# Mutating a minibinder against a restriction-modification protein

The target was a type I restriction-modification system subunit M N-terminal domain-containing protein from Rhodobacterales.

Target sequence: MNVQQHKKLTDDIWEIAKRLRGPYRPPQYRLVMLPMVVLRRLDCVLEDSIDRVHAECTRLKAAGTPEKAMERMLARVADPDRKQPLYNTSKYTFARLTADSENIAPNLVAYINGFSPTARAIFEKFNFAEQIQKLEDSNRLFHIV

Starting binder: SNEFLLDLAIEILKIYKKKKKSKKSPEEEEKIKYLKMNYEELKYILKDDPEANKIIEEMEKKL

Modelled complex:
């Protein structure tokens, strides 16, 4: 890992922490900080392929492609060199989420649901769907995204 | 799967160990605190993966 990647990760963590200071107290940071770090890291990896993966997913569904074949084909479209399937089939990137702040909650749910199965499972480990709902109910979600 | 989380944990550990060695301003101490917090949470999530834990232990000794 090079120095530029280390600065990016540190800057992302710092920025997330600053956004949490307004709506959160420090003991609550851990419920949201790591999921947001992971989400930003996945967006960094996947944003350049989002439109071509979304389009290919639409075509493959219309063709009735079996799910296992779809996963292989979509992973290849996202990155032909990566061995493990990692992609997102939604129309969202982090930039598009922040550009439509009025619909941040349903758009964020759609974004997370668009991840390939193993990436999506990460957010189940965080119980992040519950935190998204709590943040939206308290009108805090757009501050953090 | 766990490979993505493990890679992230190792990356944070490397940054944490490097920053911990340097002289610390108040801002740098706060960044180190958040790096450690995220690292510890990743270790907790990975606690039931013995292969991941073995790699983490090796890296903690190396770094």
């Amino acid at each position: 890992m090079n120095v530029q990647q280390h600065k990016k990760l540190t800057d992302d963590i710092w920025e997330i922490a600053k956004r949490l200071r307004g709506p959160y107290r420090p003991p609550q940071y851990r419920l949201v900080m790591l999921p947001m770090v992971v989400l930003r890291r996945l967006d960094c990896v996947l944003e350049d392929s989002i439109d071509r993966v979304h389009a290919e997913c639409t075509r493959l569904k219309a063709a009735g492609t079996p799910e296992k074949a779809m996963e292989r084909m979509l992973a290849r479209v996202a990155d032909p060199d990566r061995k493990q399937p990692l992609y997102n089939t939604s129309k969202y990137t982090f930039a598009r989420l922040t550009a439509d702040s009025e619909n941040i909650a349903p758009n964020l749910v759609a974004y997370i649901n668009g991840f390939s199965p193993t990436a999506r499972a990460i957010f189940e480990k965080f119980n992040f769907a519950e935190q998204i709902q709590k943040l939206e109910d308290s009108n805090r979600l757009f501050h953090i995204v | 799967s766990n490979e993505f989380l493990l890679d992230l944990a190792i990356e944070i550990l490397k940054i944490y160990k490097k920053k911990k060695k340097s002289k610390k301003s108040p801002e740098e101490e706060e960044k180190i605190k958040y790096l450690k917090m995220n690292y510890e949470e990743l270790k907790y999530i990975l606690k039931d993966d013995p292969e991941a834990n073995k790699i983490i232990e090796e890296m903690e000794k190396k770094l």

All structures and binding effects described here were computed, so however plausible they seem, none is a measurement.

## Design 1: I15V + I45L

I15, in the binder's first helix, lay against target H6 and L9, while I45, in its second, touched target K125 and F126. Predicted affinity was essentially unchanged, and the starting design remained the running best. The shorter V15 kept only H6, and L45 kept its predecessor's partners. Both swaps preserved hydrophobic character, which may explain the tolerance.

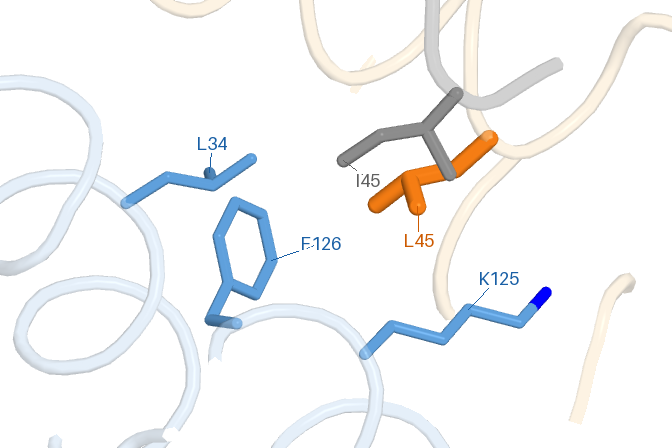
I45L beside target L34, K125 and F126, with the old side chain gray, the new one orange and target residues blue. Throughout, dashed lines are the polar contacts of just the one model drawn; only those that persist from model to model count as bonds in the text.

## Design 2: F4Y + E11R

In the first helix, F4 rested against target R41, L42 and I122. Binder E11 touched target M1 and L9 and formed a salt bridge with R41. The design ranked worse. Y4 traded R41 and L42 for target V38, and R11 put a positive charge close to R41. Repulsion and displaced ring packing were both plausible causes.

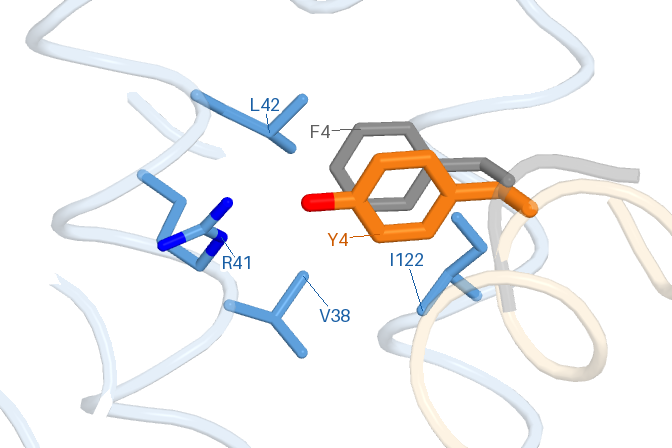
F4Y with target V38, R41, L42 and I122.

## Design 3: K14I + I45A

Binder K14, in the first helix, had no steady target contact, while I45 leaned on target K125 and F126. This pair was predicted to bind more tightly and became the running best, so both mutations were carried forward. I14 reached target M1, whereas A45 only grazed its neighbors. Hydrophobic contact with the methionine may have helped, and bulk at 45 appeared dispensable, though neither mutation was tested alone.

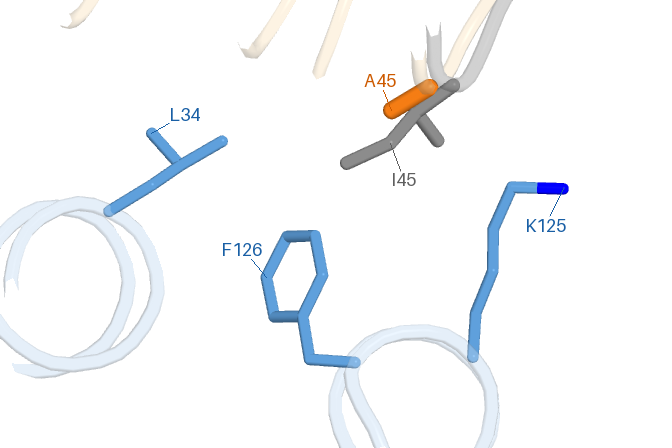
I45A near target L34, K125 and F126.

## Design 4: Y34N + E41L

Y34, in the second helix, nestled among target W14, A17, Y29 and M33. Binder E41 touched target L34 and R30, forming a salt bridge with the arginine. Predicted affinity was far lower, and the binder could not be placed reliably. A small polar asparagine probably could not replace a broad ring on this hydrophobic surface, though losing the charge at 41 may have contributed.

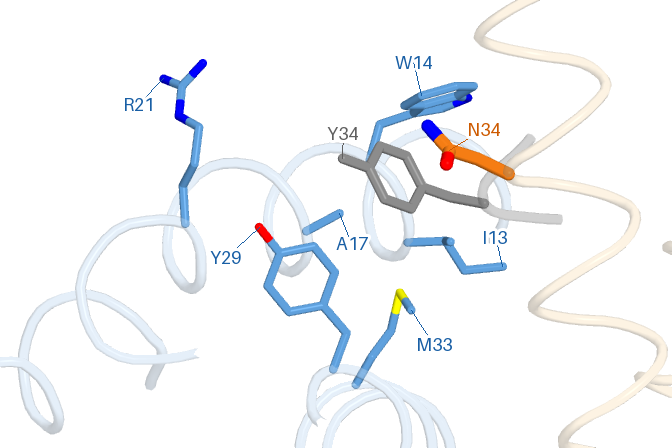
Y34N amid target W14, A17, Y29 and M33.

## Design 5: F4L + E11R

In the running best, F4 contacted target R41, L42 and L86, and E11 met target M1, H6 and L9 while pairing with R41. These mutations were expected to reduce affinity sharply. L4 retained only L42, and R11 again brought like charges together. Smaller, nonaromatic leucine probably covered the site poorly, compounding any repulsion.

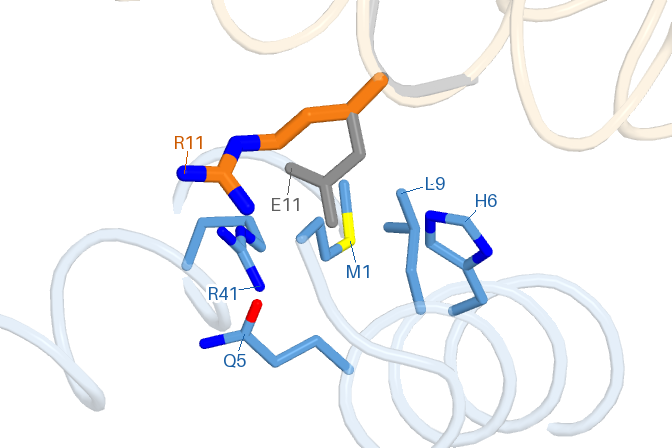
E11R near target M1, H6, L9 and R41.

## Design 6: K31Y + L42F

In the second helix, K31 lay along target W14, and L42 touched target L34. The design ranked far worse. Y31 still met W14 and F42 added target V38, but binder E11 lost its salt bridge, and binder K19 and E27 lost contact with target T10 and W14, respectively. The rings may have shifted the binder, gaining local contact at a cost elsewhere.

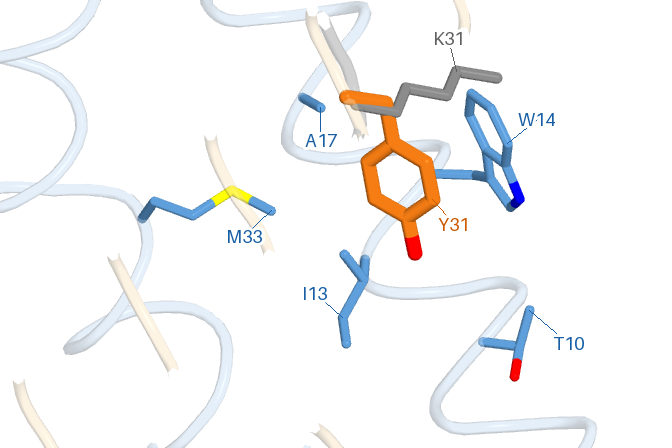
K31Y near target T10, W14 and A17, with the old binder laid onto the new pose.

## Design 7: E3G + F4Y

Binder E3, early in the first helix, touched Q84 in a target loop, while F4 sat against target R41, L42 and L86. The variant was predicted to bind much more weakly. G3 made no lasting contact, and Y4 again settled against target V38 and I122. Tyrosine's hydroxyl may have suited the phenylalanine site poorly, and flexible glycine could have loosened the helix.

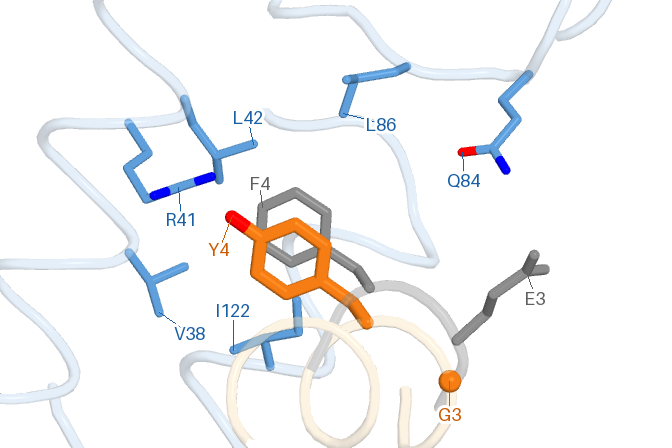
E3G + F4Y with target V38, R41, L42, Q84, L86 and I122.

## Design 8: F4W + K18L

Binder F4 occupied its site by target R41, L42 and L86, while K18, farther along the first helix, only brushed target H6. Predicted affinity was lower. W4 spread across target V38, L42, L86, A119 and I122 but left R41, and L18 stayed marginal. The contacts did not readily explain the decline: touching more of the target did not guarantee a better fit.

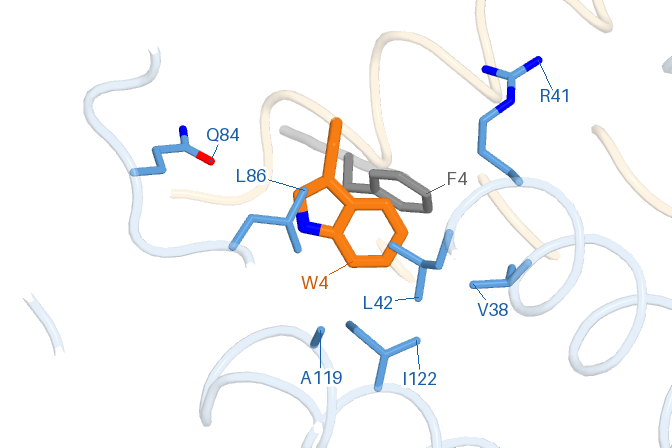
F4W among target V38, R41, L42, L86, A119 and I122.

## Design 9: E3N + E41N

Binder E3 touched target Q84, and E41 met target L34 and paired with R30. The design ranked about level with the running best and was not kept. N3 scarcely reached Q84, while N41 kept L34 but lost R30. That salt bridge therefore seemed dispensable, pointing to Y34N as the likelier problem in design 4.

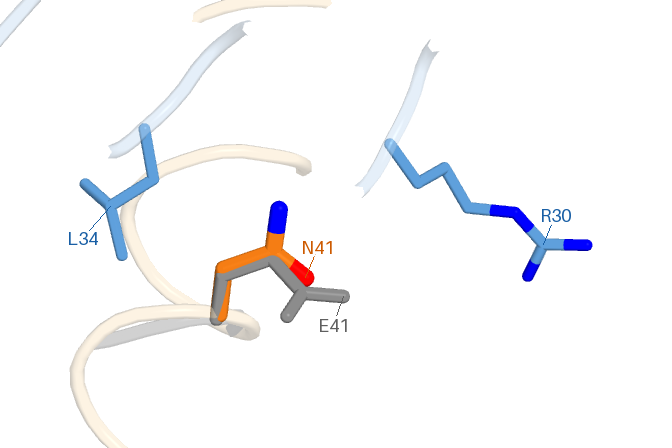
E41N beside target R30 and L34.

## Design 10: L8V + Y34Q

L8, in the first helix, contacted target L9 and V38, and binder Y34 lay among target W14, A17, Y29 and M33. The pair was expected to hurt badly, and no trustworthy bound arrangement emerged. An amide again appeared a poor substitute for the ring, although valine's shorter reach and weaker preference for helices could also have mattered.

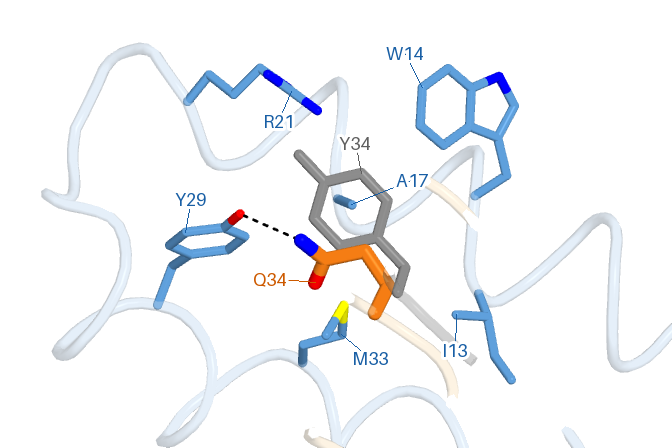
Y34Q amid target W14, A17, Y29 and M33.

## Design 11: E11I + E30L

Binder E11 touched target M1, H6 and L9 and paired with R41. E30, in the second helix, touched target W14 and paired with R21. The design ranked far worse, with its position on the target uncertain. Hydrophobic side chains could supply neither salt bridges nor hydrogen bonds, which may have left polar target groups unsatisfied. Either mutation could have been responsible.

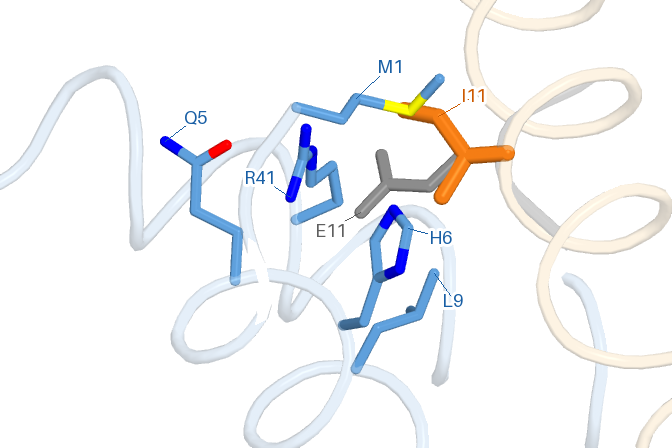
E11I near target M1, H6, L9 and R41, with the variant laid onto the earlier design's pose.

## Design 12: L8E + I14T

Binder L8 met target L9 and V38, while I14 touched target M1. Predicted affinity was much lower, and the modelled placement was too doubtful to assign contacts. Both mutations made hydrophobic positions polar, and burying glutamate against leucine and valine would probably have been costly, even with target R41 nearby.

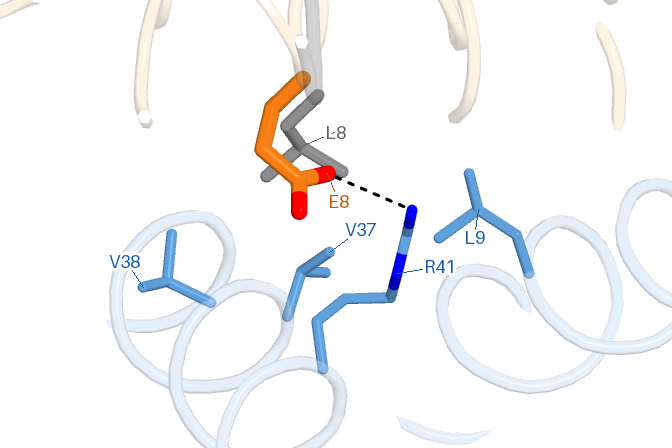
L8E near target L9, V37, V38 and R41.

## Design 13: F4Y + E27R

Binder F4 contacted target R41, L42 and L86, and E27, in the second helix, rested on target W14. A large reduction in affinity was expected. Y4 once more moved to target V38 and I122, and R27 hardly reached W14. Binder K31 gained a salt bridge to target D11, apparently too little to compensate. F4Y had now accompanied declines with different partners, making it the likelier cause.

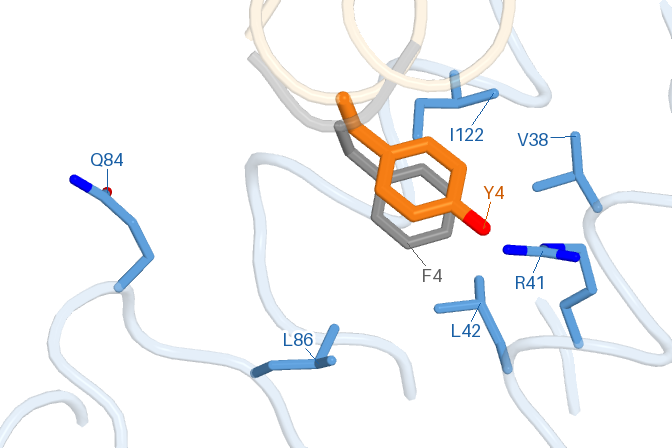
F4Y with target V38, R41, L42, L86 and I122.

## Design 14: K31M + E41Q

Binder K31 lay along target W14, while E41 touched target L34 and paired with R30. The variant was predicted to bind far more weakly. M31 extended across target W14, A17 and K18, and Q41 kept only L34. Because design 9 had tolerated losing that salt bridge, suspicion fell on K31M, though its broader contacts offered no clear explanation.

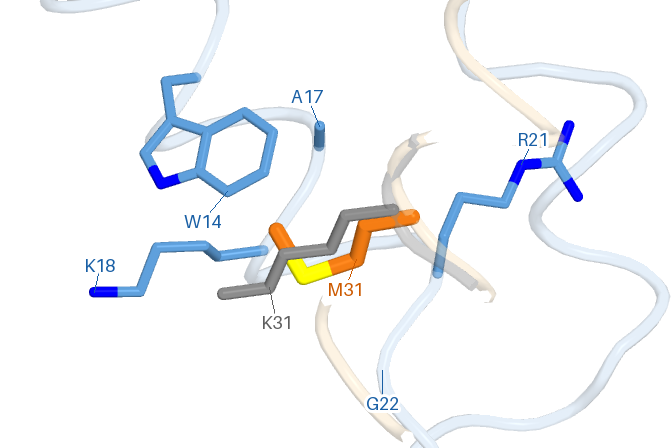
K31M near target W14, A17 and K18, with the old binder laid onto the new pose.

## Design 15: L8I + K18F

Binder L8 sat against target L9 and V38, and K18 skimmed target H6. The design ranked much worse. I8 left both partners for target R41, and F18 found no stable contact. Isoleucine branches closer to the backbone than leucine, so shape may have mattered at 8 as well as hydrophobicity, though the effect of K18F could not be separated.

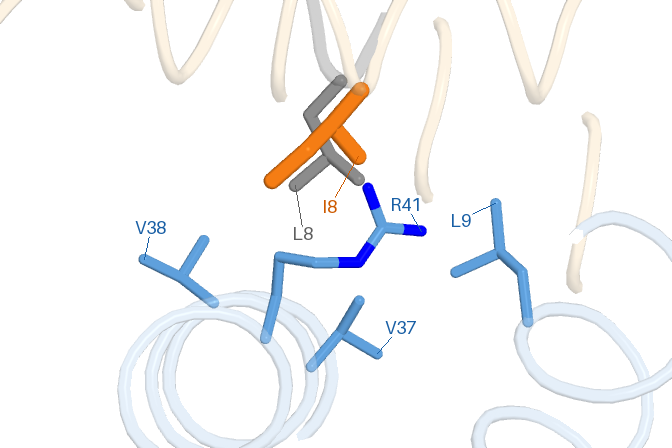
L8I beside target L9, V37, V38 and R41.

## Design 16: E3Q + L5I

Near the start of the first helix, E3 touched target Q84 and L5 touched target I122. The changes were expected to hurt. Q3 made only glancing contact with Q84, while I5 kept I122. Since asparagine at 3 had been tolerated, isoleucine's lower helix preference was a possible cause, but the contacts left this unresolved.

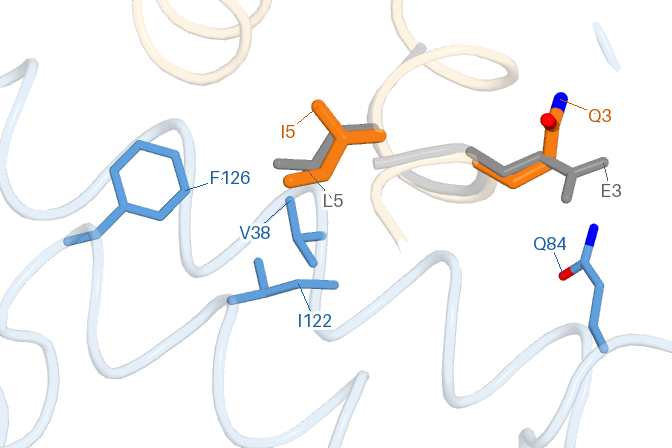
E3Q + L5I with target V38, Q84, I122 and F126.

## Design 17: E27K + L42Y

Binder E27 rested on target W14, and binder L42 on target L34. Predicted affinity held roughly steady, leaving the running best in place. K27 kept W14. Y42 reached target L34, V37, V38 and F126 and hydrogen-bonded to the L34 backbone, but binder L5 lost target I122, so gains and losses may have cancelled. A ring could evidently fit at 42, making K31Y more suspect in design 6.

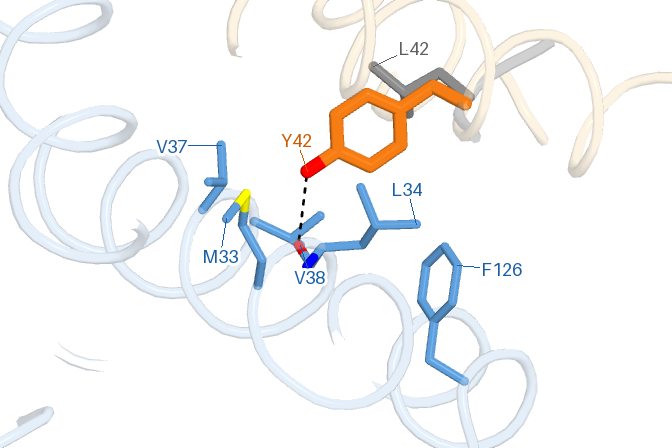
L42Y among target L34, V37, V38 and F126.

## Design 18: E11N + K18R

Binder E11 touched target M1, H6 and L9 and formed its salt bridge with R41, while K18 only grazed H6. This design was predicted to bind more tightly and became the running best. N11 gave up R41 and L9 but kept M1, and both N11 and R18 hydrogen-bonded to H6, which binder I14 now also touched. These bonds plausibly outweighed the lost salt bridge, though neither mutation could be credited alone. Unlike arginine or isoleucine at 11, asparagine offered a polar group without repelling R41.

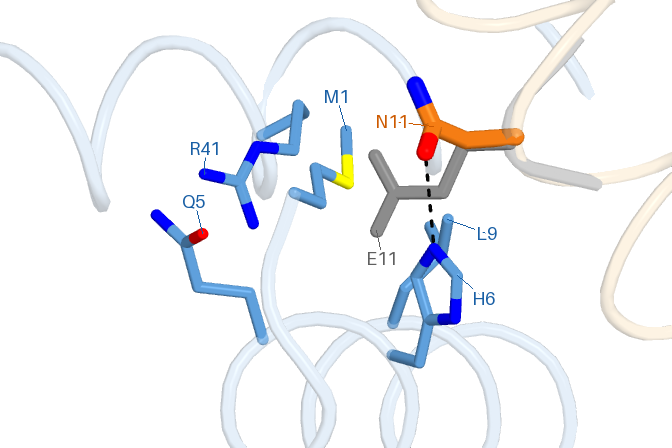
E11N with target M1, H6, L9 and R41.

## The final design

Design 18 was the overall best. Carrying E11N + K14I + K18R + I45A, it ranked far better than the start and had a confidently predicted interface.

Final binder: SNEFLLDLAINILIIYKRKKKSKKSPEEEEKIKYLKMNYEELKYALKDDPEANKIIEEMEKKL

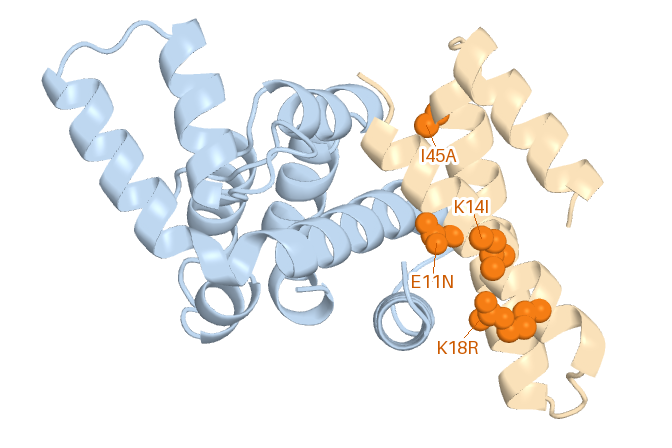
The final complex, with the target pale blue, the binder pale orange and side chains that differ from the start as orange spheres.

## What this target wants from a binder

Although mutations were always paired, the predictions favored a consistent core. In the first helix, this was phenylalanine at 4 against target R41, L42 and L86, with leucines at 5 and 8 against target I122 and L9. In the second, it was tyrosine at 34 among target W14, A17, Y29 and M33, supported by binder K31 on W14 and E30 paired with target R21.

Around target H6, the predictions favored hydrogen-bonding side chains, asparagine at 11 and arginine at 18, alongside hydrophobic residues at 14 and 15. Alanine sufficed at binder position 45, where the backbone hydrogen-bonded to target K125. Binder positions 3, 27, 41 and 42 accepted some substitutions without predicted gain.

The predictions argued against resizing binder F4 or giving it a hydroxyl, putting small polar residues at 34, introducing charge or branching near the backbone at 8, placing a positive charge at 11 beside target R41, and replacing binder K31 with methionine or tyrosine. Overall, they favored well-fitting shapes and suitable polar partners over simply adding bulk.